User: The target is the ethyl tert-butyl ether degradation protein EthD from Sphingomonadales.

Target sequence: MAKLIVYYPRHEGHKFDRDYYKGTHMDVVNDAWGPHGLTGADVSWPYDDSQPFACLVALNFGSQDEIDAALGSPGTPGVLADVARFTDIEPAIYRTA

Starting nanobody, numbered sequentially: QVQLVESGGSLVQPGGSLRLSCAASGRTSSILFTGWFRQAPGKEREFVAAINRSGDETNYADSAKGRFTLSRDNTKNTVYLQMNSLKPDDTAVYYCAAVALTSRGFREILVLYWGQGTQVTVSS

This is the structural model for those sequences.
């Protein structure tokens, strides 16, 4: 089991549309990365406005090889293009064992 | 930074062929994969095809399967789209796109780069 953590570091005046993210954006992610072993997404919202991230999601994969395949897959540009639909924050990543 | 420059767009007759090129420059080692999208007038930009860094995984939209072929030349940092059996419906501006990982401090950021586009017109 491996996780790809995607997180969105705050900046002053940032925008983040939570409803779009949970709905439409997650549909885009599942369509793009489901074929590459994505089995689930655990979305976390900041407790309050003092937290450093506007959102953090843990994307569950079966292996690091599947994460590599997903990130390098043809669907990934569509995932990244969709980011502008819900936030002006550049997504950062962190890979767990 | 990564820069993408498309070339090869032209006017061709139905049934004809074209090869589009996407030359990448800058921090090209950070690219995870390169792909092609297209946008016809009045329509949304749509996926055409993509190839990963190693060249061993390709994906094609249904409209491109059997007619379009991706290839890459890593010595030139260039991805090619060979388009055969062209139809009027293939008329569009074709955009190269690349997904890359870049470092910003101690963070790794996924970034999407676009080229400026090259016009393909399929007409009698």
């Amino acid at each position: 089991m491996a996780k790809l953590i995607v997180y969105y570091p705050r900046h002053e005046g940032h925008k983040f549309d939570r409803d779009y993210y949970k709905g439409t954006h997650m549909d885009v992610v599942n369509d793009a990365w489901g074929p590459h072993g994505l089995t689930g997404a655990d979305v976390s919202w900041p407790y309050d406005d003092s937290q450093p991230f506007a959102c953090l999601v843990a994307l569950n994969f079966g292996s690091q090889d599947e994460i590599d395949a997903a990130l390098g897959s043809p669907g990934t540009p569509g995932v990244l293009a969709d980011v502008a639909r819900f936030t002006d924050i550049e997504p950062a990543i962190y890979r767990t064992a | 930074q990564v820069q993408l420059v498309e070339s090869g767009g032209s006017l061709v007759q139905p049934g004809g062929s074209l090869r589009l090129s996407c030359a990448a420059s800058g921090r090209t080692s950070s690219i995870l994969f390169t792909g092609w999208f297209r946008q016809a007038p009045g329509k949304e930009r749509e996926f055409v095809a993509a190839i990963n860094r190693s060249g061993d995984e390709t994906n094609y939209a249904d409209s491109a399967k059997g007619r379009f072929t991706l290839s890459r030349d890593n010595t030139k940092n260039t991805v090619y789209l060979q388009m055969n059996s062209l139809k009027p419906d293939d008329t569009a501006v074709y955009y190269c796109a690349a997904v890359a990982l870049t470092s910003r401090g101690f963070r790794e950021i996924l970034v999407l780069y676009w080229g400026q586009g090259t016009q393909v017109t399929v007409s009698s």

Expert: All structures and binding effects here are predictions from computer models, not measurements.

User: The first design is I109Y/V111L, in the nanobody's CDR3. Ile109 lies against target Glu90, Pro91 and Ala92, while Val111 grazes target Leu80 and Glu90. Is affinity gained or lost?

Expert: It gains predicted affinity and becomes the baseline. Tyr109 keeps the same neighbors, and Leu111 settles against target Glu90. The larger side chains may cover this stretch better, though either could be responsible.

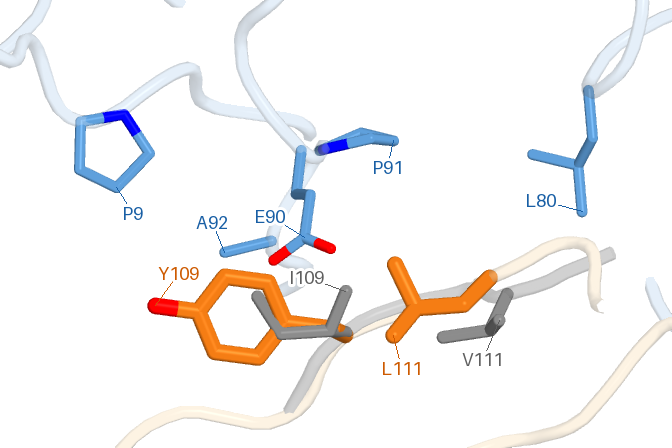
I109Y/V111L near target Glu90, Pro91 and Ala92, with old side chains gray, new ones orange and target residues blue. Throughout, dashed lines are the polar contacts of just the one model drawn; the description keeps to bonds found in a majority of the models.

User: In A50I/V99H, CDR2's Ala50 brushes target Pro77, and CDR3's Val99 rests on target Thr76, Pro77 and Leu80. Beneficial, detrimental or neutral?

Expert: Detrimental, as modelled, so the baseline stays. Ile50 meets target Pro74 and Pro77, and His99 adds a hydrogen bond to target Leu71's backbone, but nanobody Phe33 loses Pro77. The extra bulk may crowd this patch.

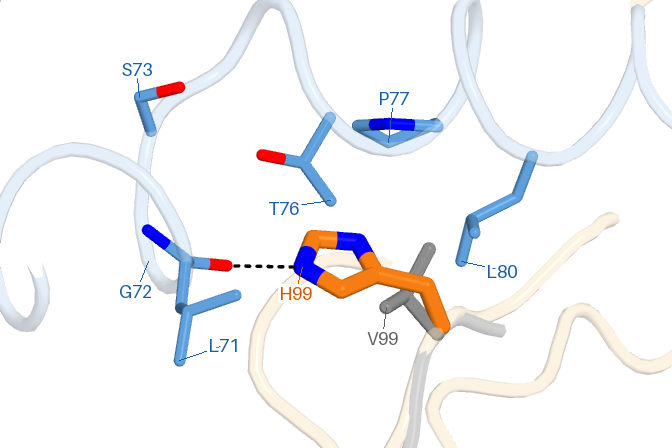
V99H beside target Leu71, Thr76, Pro77 and Leu80.

User: In T34H/R107I, CDR1's Thr34 has no lasting contact, and CDR3's Arg107 leans on target Tyr7 and Pro9. Does this design retain less affinity than the baseline?

Expert: No, it is predicted to hold more, and both swaps carry forward. His34 stays off the target, and Ile107 only skims target Tyr7 and Ala92. The contacts don't explain the gain.

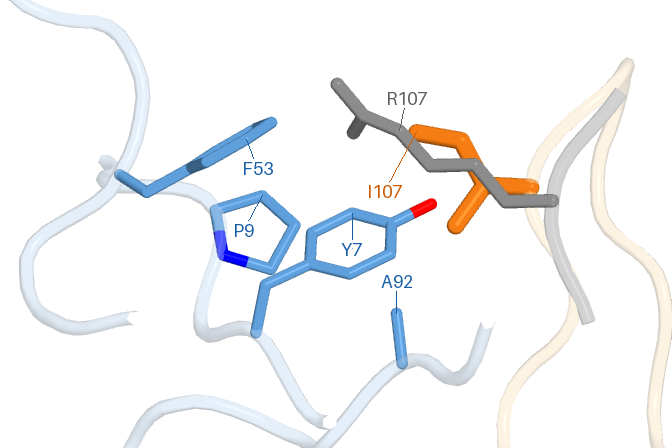
R107I near target Tyr7, Pro9 and Ala92.

User: Next is V99T/E108L. Val99 sits on target Thr76, Pro77 and Leu80, and CDR3's Glu108 makes a backbone-to-backbone hydrogen bond with target Ile93. Does affinity rise or fall?

Expert: Predicted affinity falls, and the design is dropped. Thr99 keeps those contacts, while Leu108 keeps the bond and also leans on Ile93. Threonine is about valine's size, so its hydroxyl may be the problem on this largely nonpolar patch.

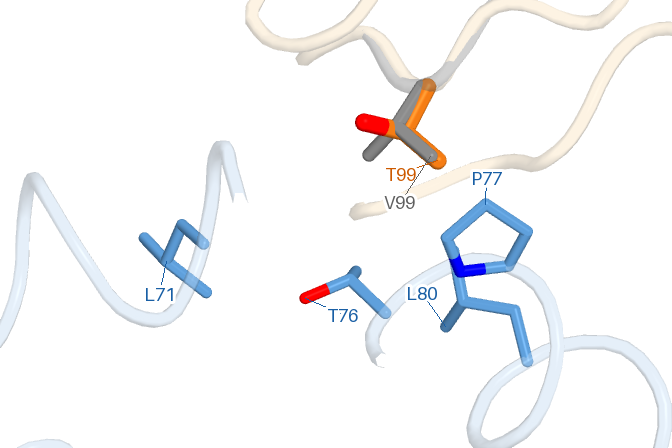
V99T against target Thr76, Pro77 and Leu80.

User: For I107T/L111I, Ile107 skims target Tyr7 and Ala92, and Leu111 touches target Glu90. Which label fits?

Expert: Detrimental in the prediction, so neither swap stays. Both new residues keep the same partners. Added polarity at 107 or branching near the backbone at 111 could matter, but the contacts give no answer.

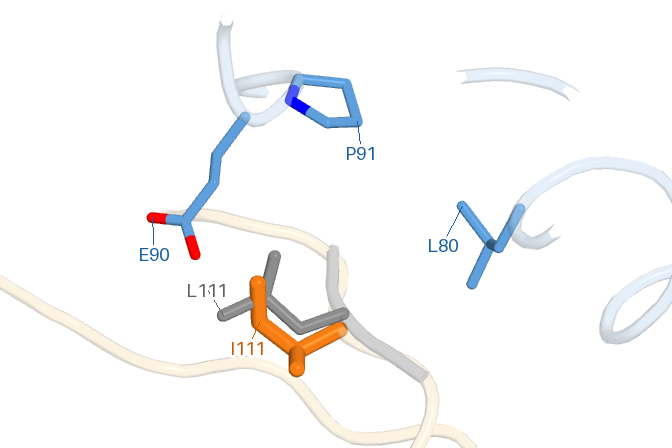
L111I near target Leu80, Glu90 and Pro91.

User: In Y109V/L110N, Tyr109 covers target Glu90 and Ala92. Leu110, also in CDR3, touches target Leu80 and bonds backbone to backbone with target Pro91. Is less affinity retained?

Expert: Yes, far less by prediction, and the baseline stands. The complex can't be modelled reliably, so the new contacts are unknown. Losing a ring and putting a polar amide beside target Leu80 may unsettle the loop's grip.

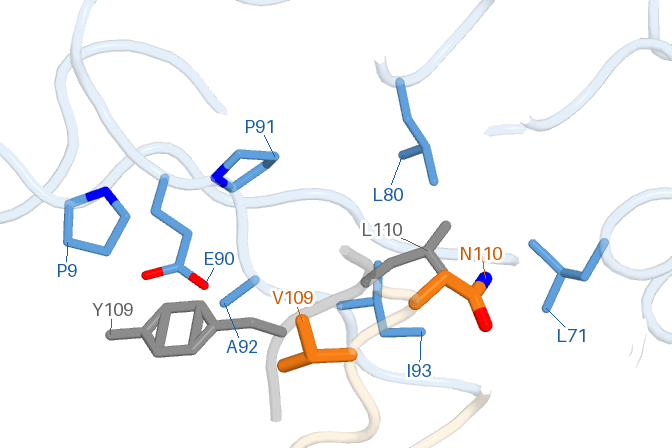
Y109V/L110N with target Leu80, Glu90, Pro91 and Ala92.

User: Now F33S/S103D. Phe33, in CDR1, spans target Gly72, Ser73, Pro74 and Pro77, while CDR3's Ser103 has no regular partner. Gain or loss?

Expert: A large predicted gain, making this the baseline. Ser33 only grazes the target, and Asp103 stays clear. Elsewhere, framework Glu44 forms a salt bridge with target Arg85, framework Phe37 reaches target Ala81, and Ala50 meets target Pro74. Nanobody Phe47 and Leu101 lose target Pro74 and Ile93, respectively. Removing the ring may let the nanobody settle differently, though Asp103 could contribute.

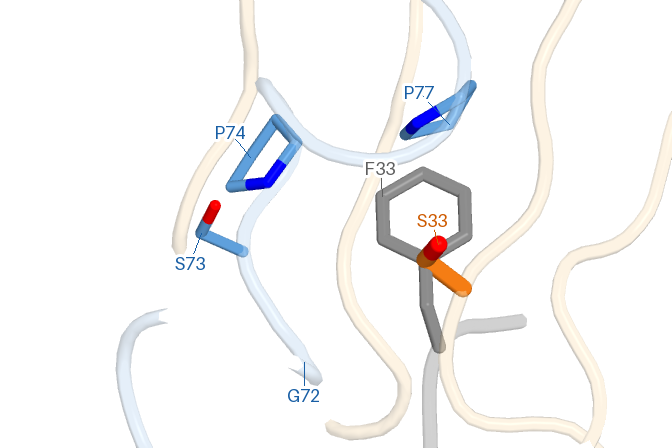
F33S beside target Gly72, Ser73, Pro74 and Pro77.

User: With E108L/Y109F, Glu108 now both touches and backbone-bonds target Ile93, and Tyr109 covers target Glu90 and Ala92. How would you label it?

Expert: Neutral, as computed, and not adopted. Both positions keep their contacts, and nanobody Asn52 moves against target Pro74. The tyrosine hydroxyl seems dispensable, and a backbone bond doesn't require glutamate.

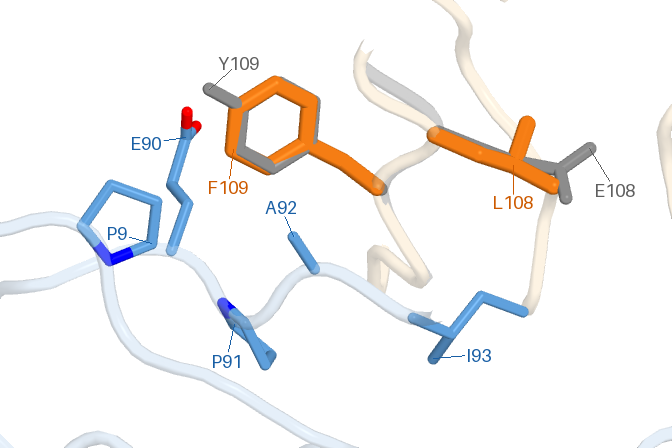
E108L/Y109F along target Glu90, Ala92 and Ile93.

User: In N52R/L112I, CDR2's Asn52 brushes target Gly72 and Pro74, and CDR3's Leu112 contacts target Pro77, Leu80 and Ala81. Does it retain less affinity?

Expert: No, predicted affinity is about the same, so the baseline stays. Arg52 hydrogen-bonds to target Ala69's backbone and touches Ala69 and Gly72, while Ile112 loses Ala81. The effects may cancel, or both may be small.

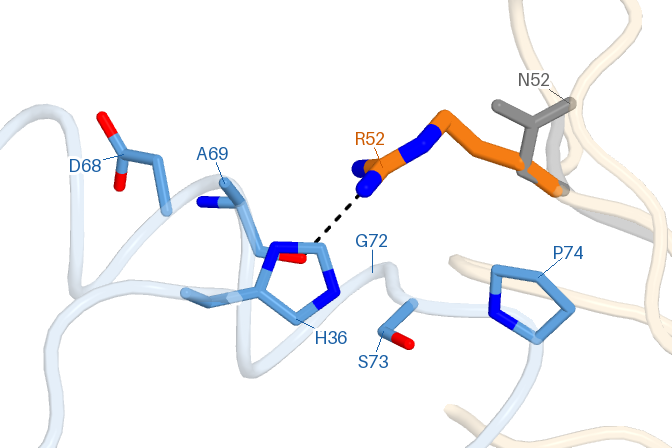
N52R near target Ala69, Gly72 and Pro74.

User: Take N59F/E108L. Asn59, in CDR2, rests on target Pro74, and Glu108 pairs with target Ile93. Is affinity gained or lost?

Expert: Neither, in the model, and the design is set aside. Phe59 and Leu108 keep those partners, while nanobody Leu110 loses a contact with target Leu71. An aromatic ring can suit proline, but shows no advantage here.

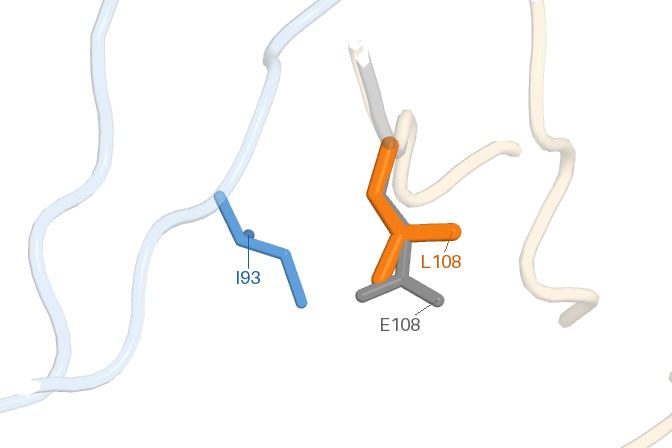
E108L beside target Ile93.

User: In E57V/L110Y, CDR2's Glu57 touches target Pro74. Leu110 touches target Leu71 and Leu80 and backbone-bonds target Pro91. Beneficial, detrimental or neutral?

Expert: Strongly detrimental by prediction, so it is discarded. Val57 stays on Pro74. Tyr110 keeps leucine's contacts, adds target Trp33, Thr76 and Ile93, and hydrogen-bonds to Leu71's backbone. Despite those additions, the ring may be too large for this hydrophobic hollow, though Val57 could share the blame.

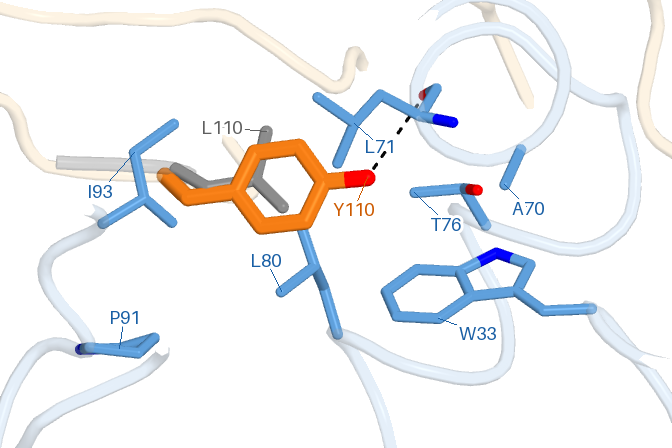
L110Y among target Trp33, Leu71, Thr76, Leu80 and Ile93.

User: For S30D/E108L, CDR1's Ser30 makes no consistent contact, and Glu108 pairs with target Ile93. Is less affinity retained?

Expert: No, about as much is predicted, and the baseline holds. Asp30 stays off the target, and Leu108 keeps the pairing. This repeated tolerance of Leu108 suggests that Thr99 caused the loss in V99T/E108L.

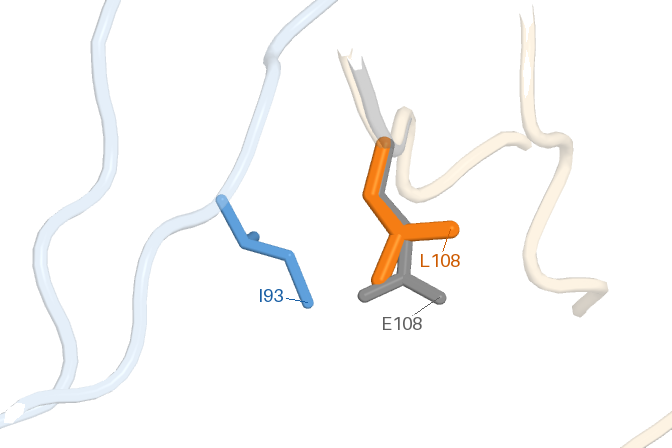
E108L next to target Ile93.

User: In S33F/R104S, Ser33 grazes target Gly72, Ser73 and Pro77, and CDR3's Arg104 forms a salt bridge with target Glu90. Does affinity rise or fall?

Expert: It falls steeply in the prediction, so the baseline remains. Ser104 lets go of the target. Phe33 regains its old contacts, as do nanobody Phe47 and Leu101, while those gained by Phe37, Glu44 and Ala50 vanish. That reversal suggests residue 33 governs how the nanobody sits, but both salt bridges are gone, so the ring's own cost is uncertain.

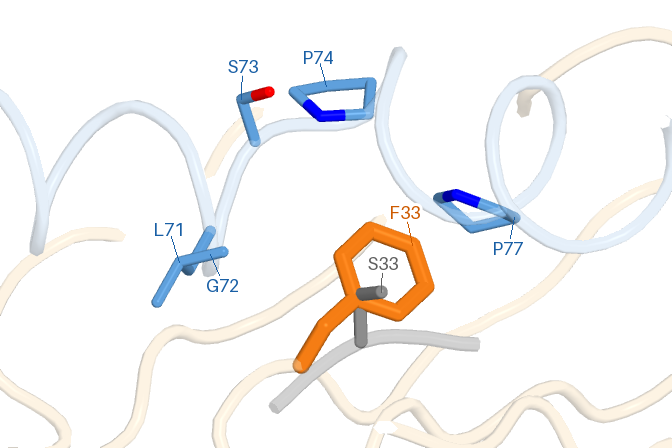
S33F against target Gly72, Ser73, Pro74 and Pro77.

User: Consider E57M/E108L, where Glu57 touches target Pro74 and Glu108 pairs with target Ile93. Which label applies?

Expert: Neutral, as modelled, and not kept. Met57 retains Pro74 and reaches target His36, while Leu108 preserves the pairing. Neither glutamate's charge appears essential.

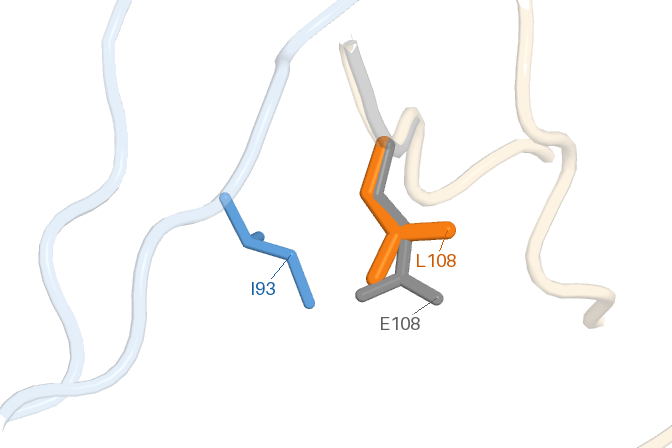
E108L alongside target Ile93.

User: In A50V/I107Y, Ala50 now meets target Pro74 and Pro77, and Ile107 skims target Tyr7 and Ala92. Does this retain less affinity?

Expert: Yes, less is predicted, and the baseline stays. Tyr107 spreads over target Tyr7, Pro9, Phe53 and Ala92, but Val50 loses Pro77. Nanobody Phe37 loses target Ala81, Glu57 loses Pro74, and Glu108 keeps only its bond to Ile93. Either larger residue may nudge the nanobody out of position.

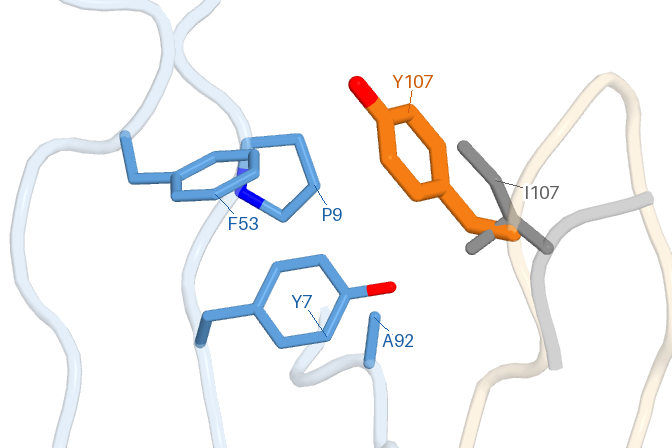
I107Y near target Tyr7, Pro9, Phe53 and Ala92.

User: With V99Y/L112V, Val99 contacts target Thr76, Pro77 and Leu80, and Leu112 contacts target Pro77, Leu80 and Ala81. Gain or loss?

Expert: A large computed loss, so it is dropped. Tyr99 keeps only Leu80, and Val112 falls out of contact. Tyrosine is probably too bulky and valine too short to cover this helical surface.

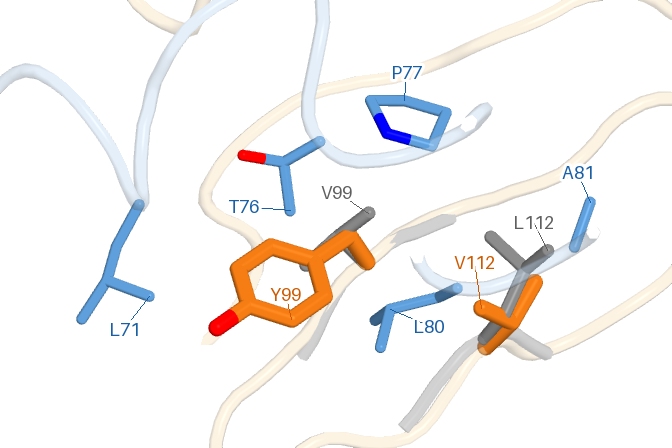
V99Y/L112V by target Thr76, Pro77, Leu80 and Ala81.

User: In N59Y/E108V, Asn59 rests on target Pro74, and Glu108 pairs with target Ile93. What is the label?

Expert: Neutral in the prediction, leaving the baseline in place. Both contacts persist, and nanobody Leu110 also reaches Ile93. Position 108 apparently works mainly through its backbone, and another ring at 59 brings no evident benefit.

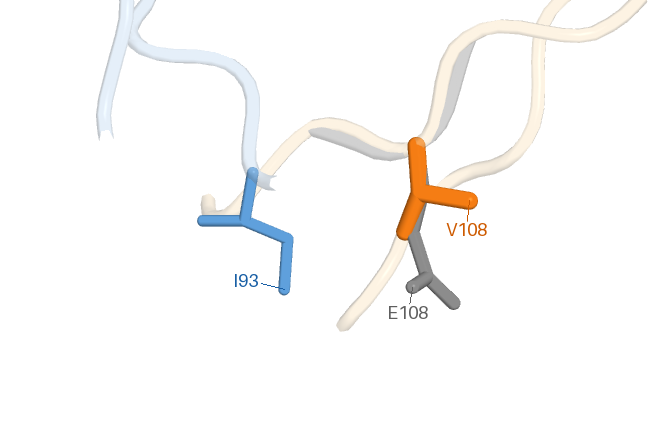
E108V beside target Ile93.

User: In R104Q/L110G, Arg104 bridges to target Glu90, while Leu110 touches target Leu71 and Leu80 and backbone-bonds target Pro91. Is less affinity retained?

Expert: Yes, predicted affinity is lower, and the design is not adopted. Gln104 only brushes Glu90, and Gly110 keeps just the backbone bond. Losing the charge pair, the hydrophobic filling or both probably accounts for it.

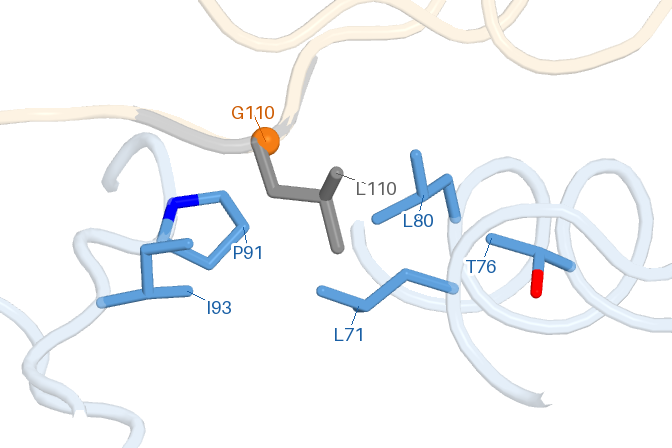
L110G near target Leu71, Leu80 and Pro91.

User: Which design is best overall, and what does this target want?

Expert: The best carries F33S/T34H/S103D/R107I/I109Y/V111L. It is predicted to bind far better than the start, with a confidently modelled interface.

Its sequence is: QVQLVESGGSLVQPGGSLRLSCAASGRTSSILSHGWFRQAPGKEREFVAAINRSGDETNYADSAKGRFTLSRDNTKNTVYLQMNSLKPDDTAVYYCAAVALTDRGFIEYLLLYWGQGTQVTVSS

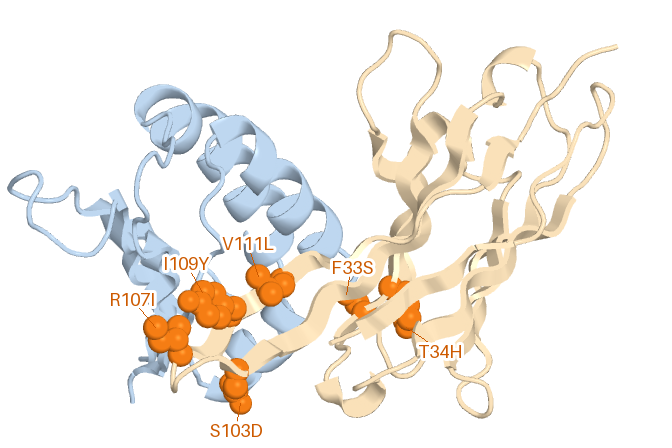
The whole final complex, with the target pale blue, the nanobody pale orange and changed side chains as orange spheres.

The predictions favor a CDR3 that pairs backbones with the target, through nanobody 108 to Ile93 and 110 to Pro91. They favor medium aliphatic side chains on the target's helical patch around Leu71, Pro77 and Leu80: valine at nanobody 99, leucine at 110, and leucine or isoleucine at 112. An aromatic ring at 109 and leucine at 111 suit the surface around target Glu90, and isoleucine fares best at 107.

Small residues at nanobody 33 and 50 are favored near target Pro74 and Pro77, as are salt bridges from nanobody Arg104 to target Glu90 and from nanobody Glu44 to target Arg85. Positions 30, 52, 59 and 108 appear tolerant.

Because the swaps come in pairs, these preferences are inferences. The predictions argue against bulky or polar replacements at 99 and 110, shortening 110 or 112, removing the charge at 104, and adding bulk merely to make more contacts.